Student: The target is a VOC family protein from Actinomycetota.

Target sequence: MASSIDHFVVAGPDLEALRVWWAESTGVVPTPGGAHPGFGTRNYLTGIDSSTYVELIGPDPDQPDPAAPRPFGIDDLTGFSLVTFAVAVDDIDEAAARLRACEVDPGEVIAMSRQRPDGESLRWRVAFPPEGGLGGVMPFLIEWGAGTPHPAESLELGVGVESLRLRHPEAAAIGCALREITGEDWEVEEGEPGMWLTLSTLLQPLQLSLS

Starting nanobody: QVQLQESGGGLVQAGGSLRLSCAASERIPSSSTMGWFRQGPGKEREFAAAINWKDGIMYYADSVKGRFTISRDNDKNTVYLQMNSLKPDDTAVYYCAASKVGFPPYLLRDEKWAYWGQGTQVTVSS

Backbone model:
Amino acid sequence: MASSIDHFVVAGPDLEALRVWWAESTGVVPTPGGAHPGFGTRNYLTGIDSSTYVELIGPDPDQPDPAAPRPFGIDDLTGFSLVTFAVAVDDIDEAAARLRACEVDPGEVIAMSRQRPDGESLRWRVAFPPEGGLGGVMPFLIEWGAGTPHPAESLELGVGVESLRLRHPEAAAIGCALREITGEDWEVEEGEPGMWLTLSTLLQPLQLSLS
Amino acid sequence: QVQLQESGGGLVQAGGSLRLSCAASERIPSSSTMGWFRQGPGKEREFAAAINWKDGIMYYADSVKGRFTISRDNDKNTVYLQMNSLKPDDTAVYYCAASKVGFPPYLLRDEKWAYWGQGTQVTVSS
């Protein structure tokens, strides 16, 4: 269904509570991810398929006092929230140009790399639309470099996407942008910002929303 | 108070290379990231490159990727920017900066960086 979606970002003010709640709600024990030095966060991951996953993110207890606010508005959260999602693209420069043609600012492209112990480089590029992606409803873009393993390839599975509903005052622009970068029609309702994700799980369907 | 000192700027012909250095006067205990901004004539200061001390992730503005390489010498509290294939558009004052942030949108924002050098001029002639 959502082959272009790279991952969903689910956040909470207490990462361990989020991890426990996720396992109890889905029947899937999420895979430990890692710390994000300088972000003040760490994560756990759950696979949807070999190219799509869910990120559970929250404050890292080993980073109690970051110099800047934690990403995704985590410091202001009081509960668990679907805060945004990412779309994987083959060519982020082309995708960014298509967003601009729909009058959506894609943000600046940043190239990232890390060297593996064997000397091979892992590479990827990102672009984050400003203002949190129009309240989270406009996803950020990610382009994975050739030879860079996707994070989802080694995750515990058991969660799938049943539906994703989007609502925003800029519904026409967001719908234009999502169609241009995914090649699929997206139903984006006009109204106050909102996102509703329904996941299949090993237990009961789970509904997540932008709070 | 920690001071950042840039060096290695100068005049170079297009297609040439320069290596910038940024030394910290003492270890910066709250910083996880050091990097470079640049400000061309009549332009706003913009992000160029950064490296995270702990996970080793390197970040590049799209305009410099593949031409610039950032690196670090932990023992000397020093960051280097190797600039190759220089173009006239790379002419700028290059500023070293340090902060305890790594989230990509924050890297682009001057106000998220706690420590700054005074800058070093790089001029690329035709």

Tutor: All structures and binding outcomes here are computed predictions, not assay measurements.

Student: What do I57M and G102F do to the binder?

Tutor: They are predicted to weaken binding greatly. In CDR2, Ile57 rests against target Arg114 and Trp124, while Gly102 in CDR3 grazes target Gly38 and Phe39. A phenyl ring may not fit there, but the variant has no reliable pose to confirm that. The starting design remains the current lead.

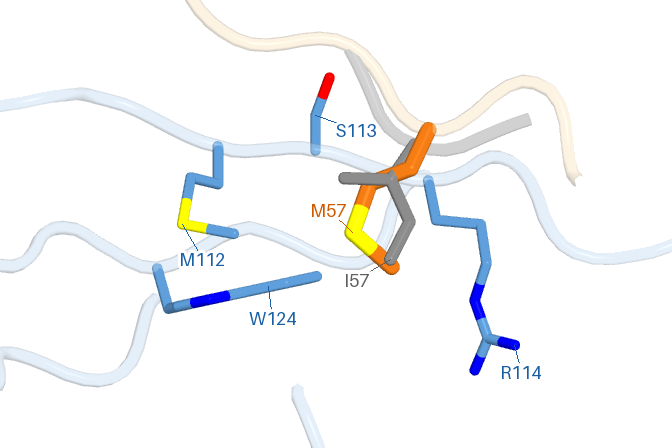
I57M overlaid on the lead's pose near target Arg114 and Trp124, with the old side chain gray, the new one orange and target residues blue. Throughout, dashed lines are the polar contacts of just the one model drawn; the text goes by what most predictions agree on, which may be fewer bonds.

Student: What about V101M and P105Y in CDR3?

Tutor: The calculation strongly disfavors them and settles on no clear complex. Binder Val101 normally meets target Ala68, and binder Pro105 meets target Phe128. Both replacements add bulk, and losing proline may also loosen the loop.

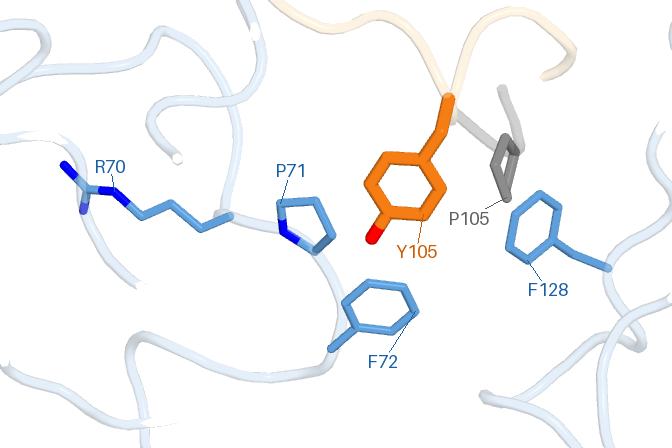
P105Y overlaid on the lead's pose near target Pro71 and Phe128.

Student: And G56N with L108W?

Tutor: Predicted binding is much weaker. Binder Gly56 brushes target Ser113, and binder Leu108 lies against target Glu108 and Ile110. Tryptophan may be too large for that patch, although its placement is uncertain.

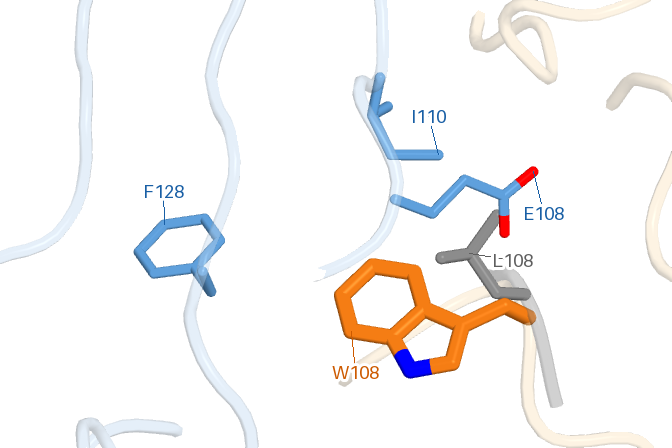
L108W with target Glu108, Ile110 and Phe128.

Student: How does the step with P104I and K112R fare?

Tutor: It is heavily disfavored, leaving no dependable pose. Binder Pro104 nestles among hydrophobic target residues Phe39, Met112, Val126 and Phe128, whereas binder Lys112 hardly reaches the target. Isoleucine is hydrophobic too, so proline's shape may be what matters.

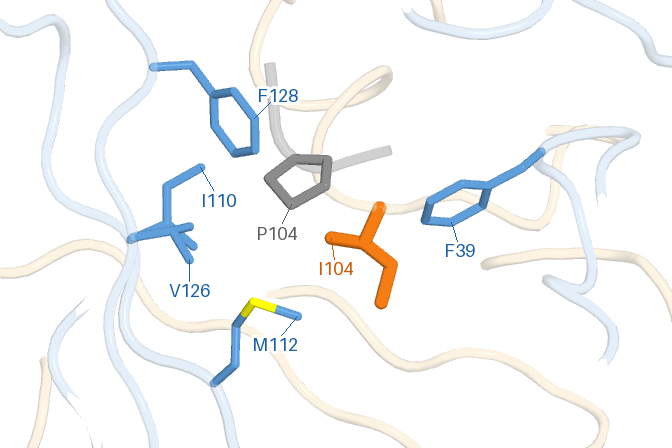
P104I overlaid on the lead's pose near target Met112, Val126 and Phe128.

Student: What follows from G102S and Y106N?

Tutor: Binding is predicted to weaken sharply. Binder Tyr106 covers target Ala68 and Pro69 and hydrogen-bonds to the latter's backbone. The new contacts are unresolved, but a small, polar asparagine probably cannot supply the ring's packing.

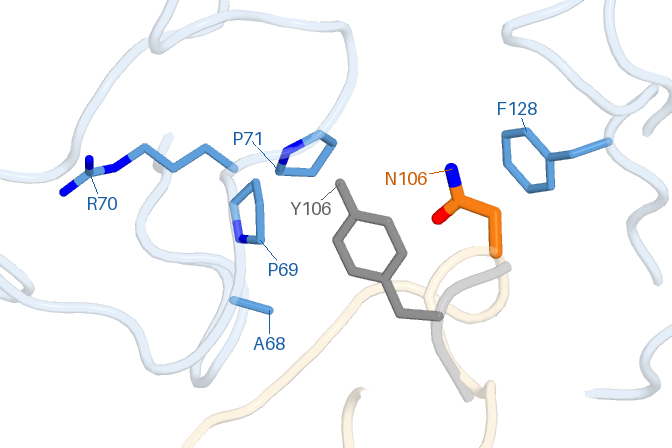
Y106N overlaid on the lead's pose near target Ala68 and Pro69.

Student: And G102N together with L108Y?

Tutor: This pair is strongly disfavored, with no trustworthy placement. Once more the binder gains a side chain beside target Gly38 and an aromatic ring beside target Ile110. Either could cause crowding.

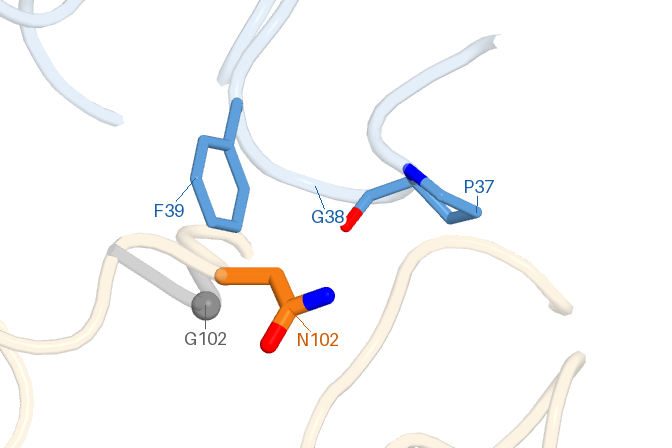
G102N overlaid on the lead's pose near target Pro37, Gly38 and Phe39.

Student: What happens with V101L and F103P?

Tutor: They are predicted to weaken binding severely, and no convincing complex emerges. Binder Phe103 sits in a cluster of target rings: Phe39, Pro71, Phe72 and Phe128. Proline would remove much of that packing surface and constrain the backbone.

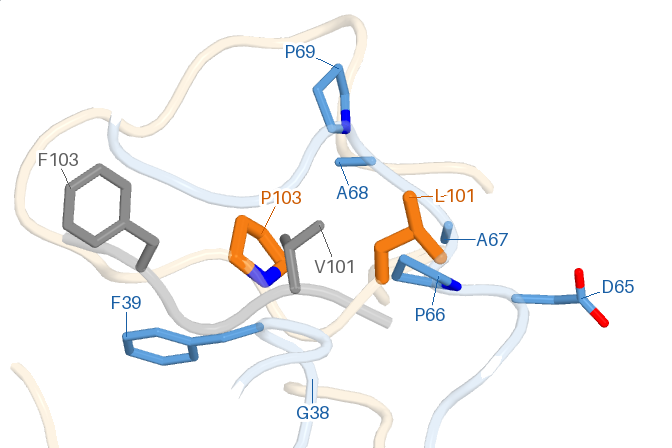
F103P and V101L overlaid on the lead's pose near target Phe39 and Ala68.

Student: How about I57L and Y59R in CDR2?

Tutor: The calculation disfavors them by a wide margin and leaves the pose uncertain. Binder Tyr59 leans on target Ile110 and Met112, a nonpolar surface that probably suits charged arginine poorly. Leucine also shifts the branching next to target Trp124.

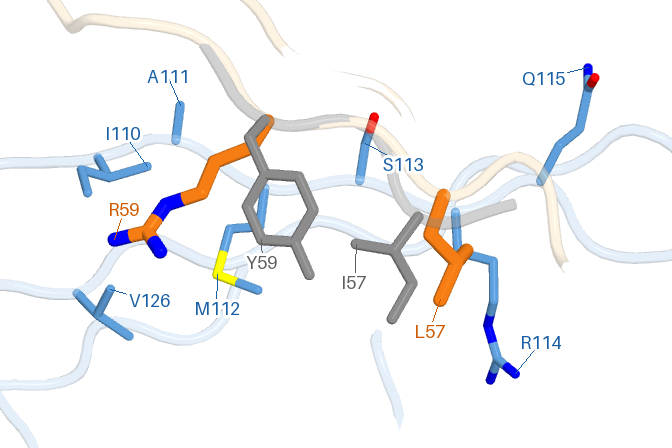
I57L and Y59R overlaid on the lead's pose near target Ile110, Met112 and Arg114.

Student: What do G102I and P105S give?

Tutor: Far weaker predicted binding, without a reliable pose. Serine offers target Phe128 less nonpolar surface than proline does, and isoleucine may resist a backbone turn that glycine allows.

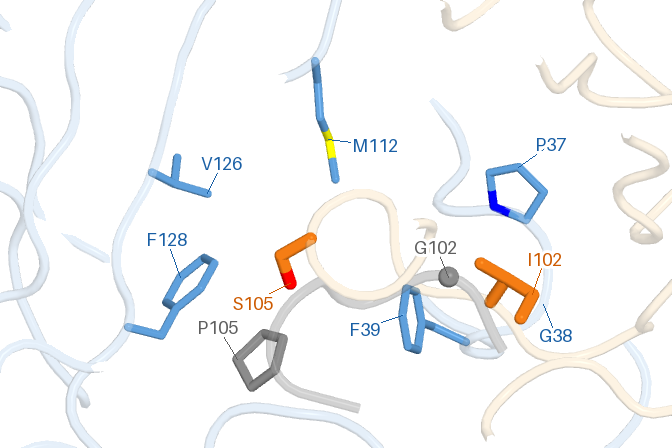
G102I and P105S with target Gly38, Phe39 and Phe128.

Student: And Y59W with F103M?

Tutor: They are strongly disfavored, and the binder cannot be placed with confidence. Both replacements keep hydrophobic character, which suggests that shape also counts, around target Ile110, target Phe72 or both.

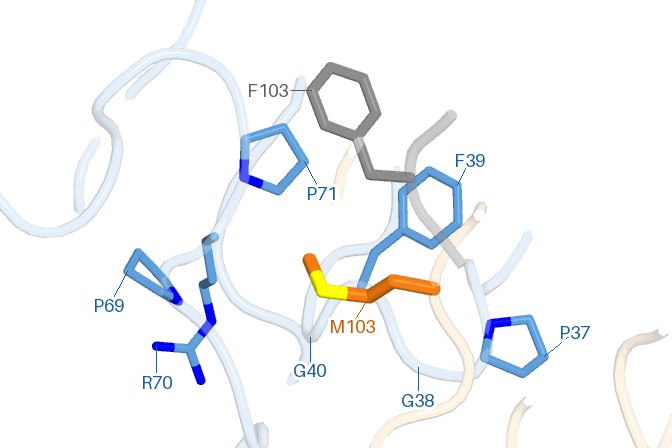
F103M overlaid on the lead's pose near target Phe39 and Pro71.

Student: What about S32T and K100E?

Tutor: The calculation favors this step, so both enter the current lead. In CDR1, Ser32 skims target Pro37 and Gly38, while threonine has no lasting contact. Binder Lys100 hydrogen-bonds to the backbone of target Asp65 and packs against Ala67; glutamate only brushes that loop. These lighter contacts do not explain the gain.

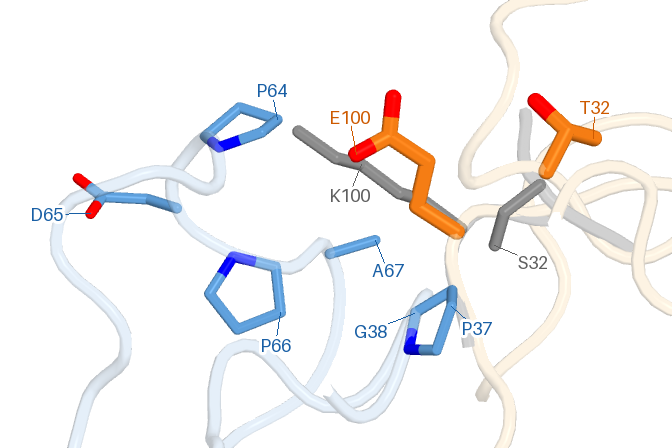
K100E and S32T with target Pro37, Gly38, Asp65 and Ala67.

Student: How do K54G and K112Y fare?

Tutor: They are predicted to strengthen binding greatly, and both are carried forward. Binder Tyr112 packs against target Ala68 and Pro69, which lysine scarcely reaches, and a flat ring plausibly suits these small nonpolar residues. Binder Gly54 gives up lysine's contact with target Pro37.

Elsewhere, binder Ser31 gains a backbone hydrogen bond with target Gly38 and packing against Pro64, and binder Met58 meets target Arg114. Binder Tyr106 loses its hydrogen bond. Neither replacement can take the credit alone.

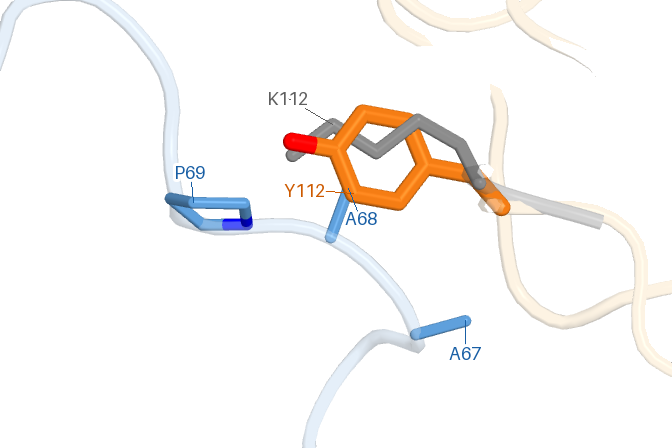
K112Y with target Ala67, Ala68 and Pro69.

Student: What happens with N52E and V101I?

Tutor: Modelled binding weakens sharply against the current lead. Binder Asn52 touches target Pro37 and hydrogen-bonds to its backbone, while binder Val101 now makes only glancing contacts. Glutamate's side chain cannot donate that bond, a possible cause, though the variant's pose is unresolved.

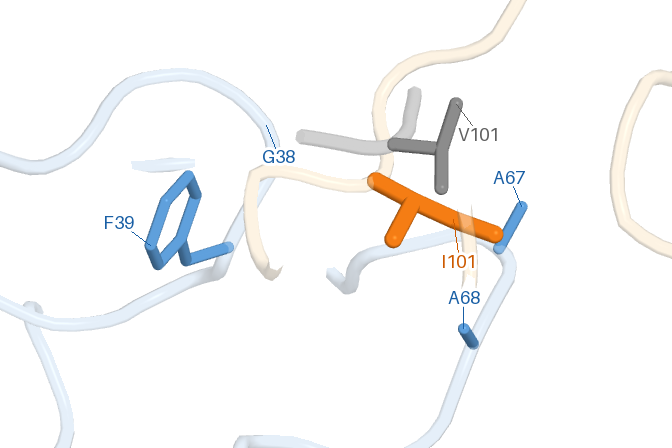
V101I overlaid on the lead's pose near target Gly38 and Ala68.

Student: And F103Y with Y112S?

Tutor: This step is disfavored. Binder Tyr103 keeps target Phe39, Pro71 and Phe128 but loses Phe72, perhaps because its hydroxyl suits the nonpolar cluster poorly. Binder Ser112 loses the packing against target Ala68 and Pro69. Either loss may outweigh the return of binder Tyr106's hydrogen bond.

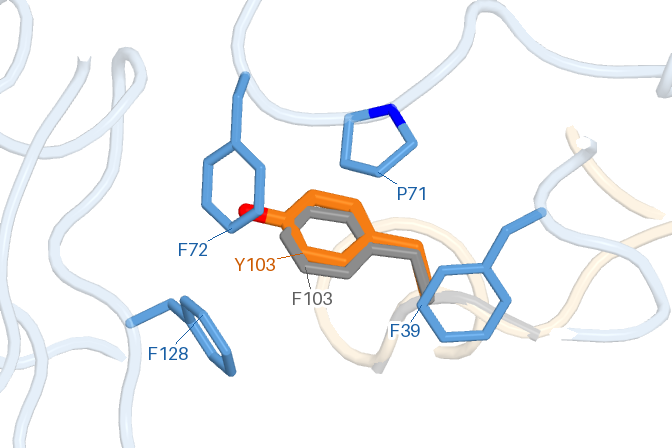
F103Y with target Phe39, Pro71, Phe72 and Phe128.

Student: What do N52K and G56L do?

Tutor: They are predicted to weaken binding. Binder Lys52 keeps the bond to target Pro37 but packs against Phe39 instead, and binder Leu56 merely grazes target Ser113 and Arg114. Binder Asp62 and Tyr106 gain hydrogen bonds to the target backbone. However, binder Ser31 loses target Gly38 and Pro64, and binder Asp55 loses target Pro37, which may cost more.

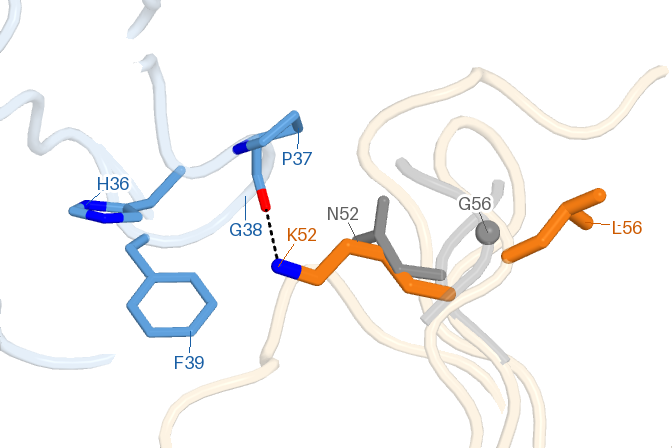
N52K and G56L with target Pro37, Gly38 and Phe39.

Student: How about G102V and Y106L?

Tutor: The calculation strongly disfavors them and finds no dependable complex. Valine adds bulk where glycine skims target Pro37 through Phe39, and leucine removes the ring lying on target Ala68 and Pro69. Either could be responsible.

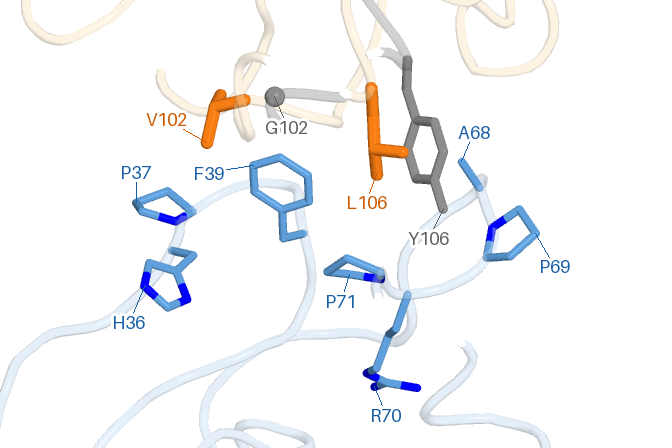
Y106L and G102V overlaid on the lead's pose near target Phe39, Ala68 and Pro69.

Student: Which design comes out best overall?

Tutor: The one carrying S32T, K54G, K100E and K112Y, which is strongly favored over the start.

Its sequence: QVQLQESGGGLVQAGGSLRLSCAASERIPSSTTMGWFRQGPGKEREFAAAINWGDGIMYYADSVKGRFTISRDNDKNTVYLQMNSLKPDDTAVYYCAASEVGFPPYLLRDEYWAYWGQGTQVTVSS

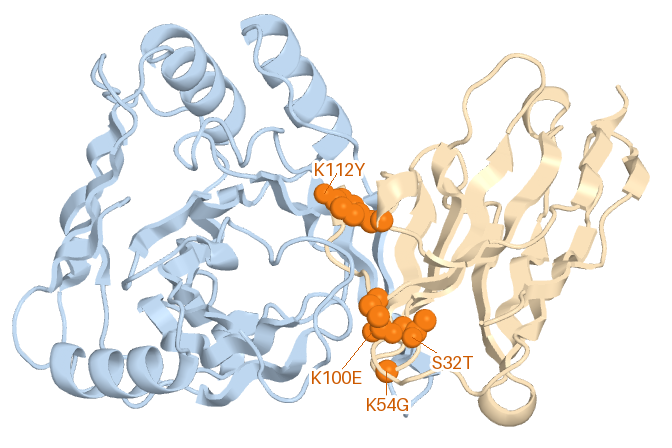
The final complex, with the target pale blue, the binder pale orange and the changed side chains as orange spheres.

Student: So what does this target want from a binder?

Tutor: The predictions favor a closely fitted, nonpolar CDR3: Phe103 among the target's rings, Pro104 and Pro105 against target Phe128, Leu108 beside target Ile110, and tyrosines at 106 and 112 over target Ala68 and Pro69.

Around CDR2, they favor keeping binder Ile57 and Tyr59 for hydrophobic packing and Asn52 for its bond to target Pro37. Backbone hydrogen bonds join binder Met58, Tyr60 and Ser31 to target Ser113, Ala111 and Gly38, respectively, and binder Asp62 forms a salt bridge with target Arg125.

They disfavor designs that enlarge binder Gly56 or Gly102, replace Val101, Phe103, Tyr106 or either CDR3 proline, or put an aromatic ring at 108. Because the replacements all come in pairs, each single-position preference remains an inference.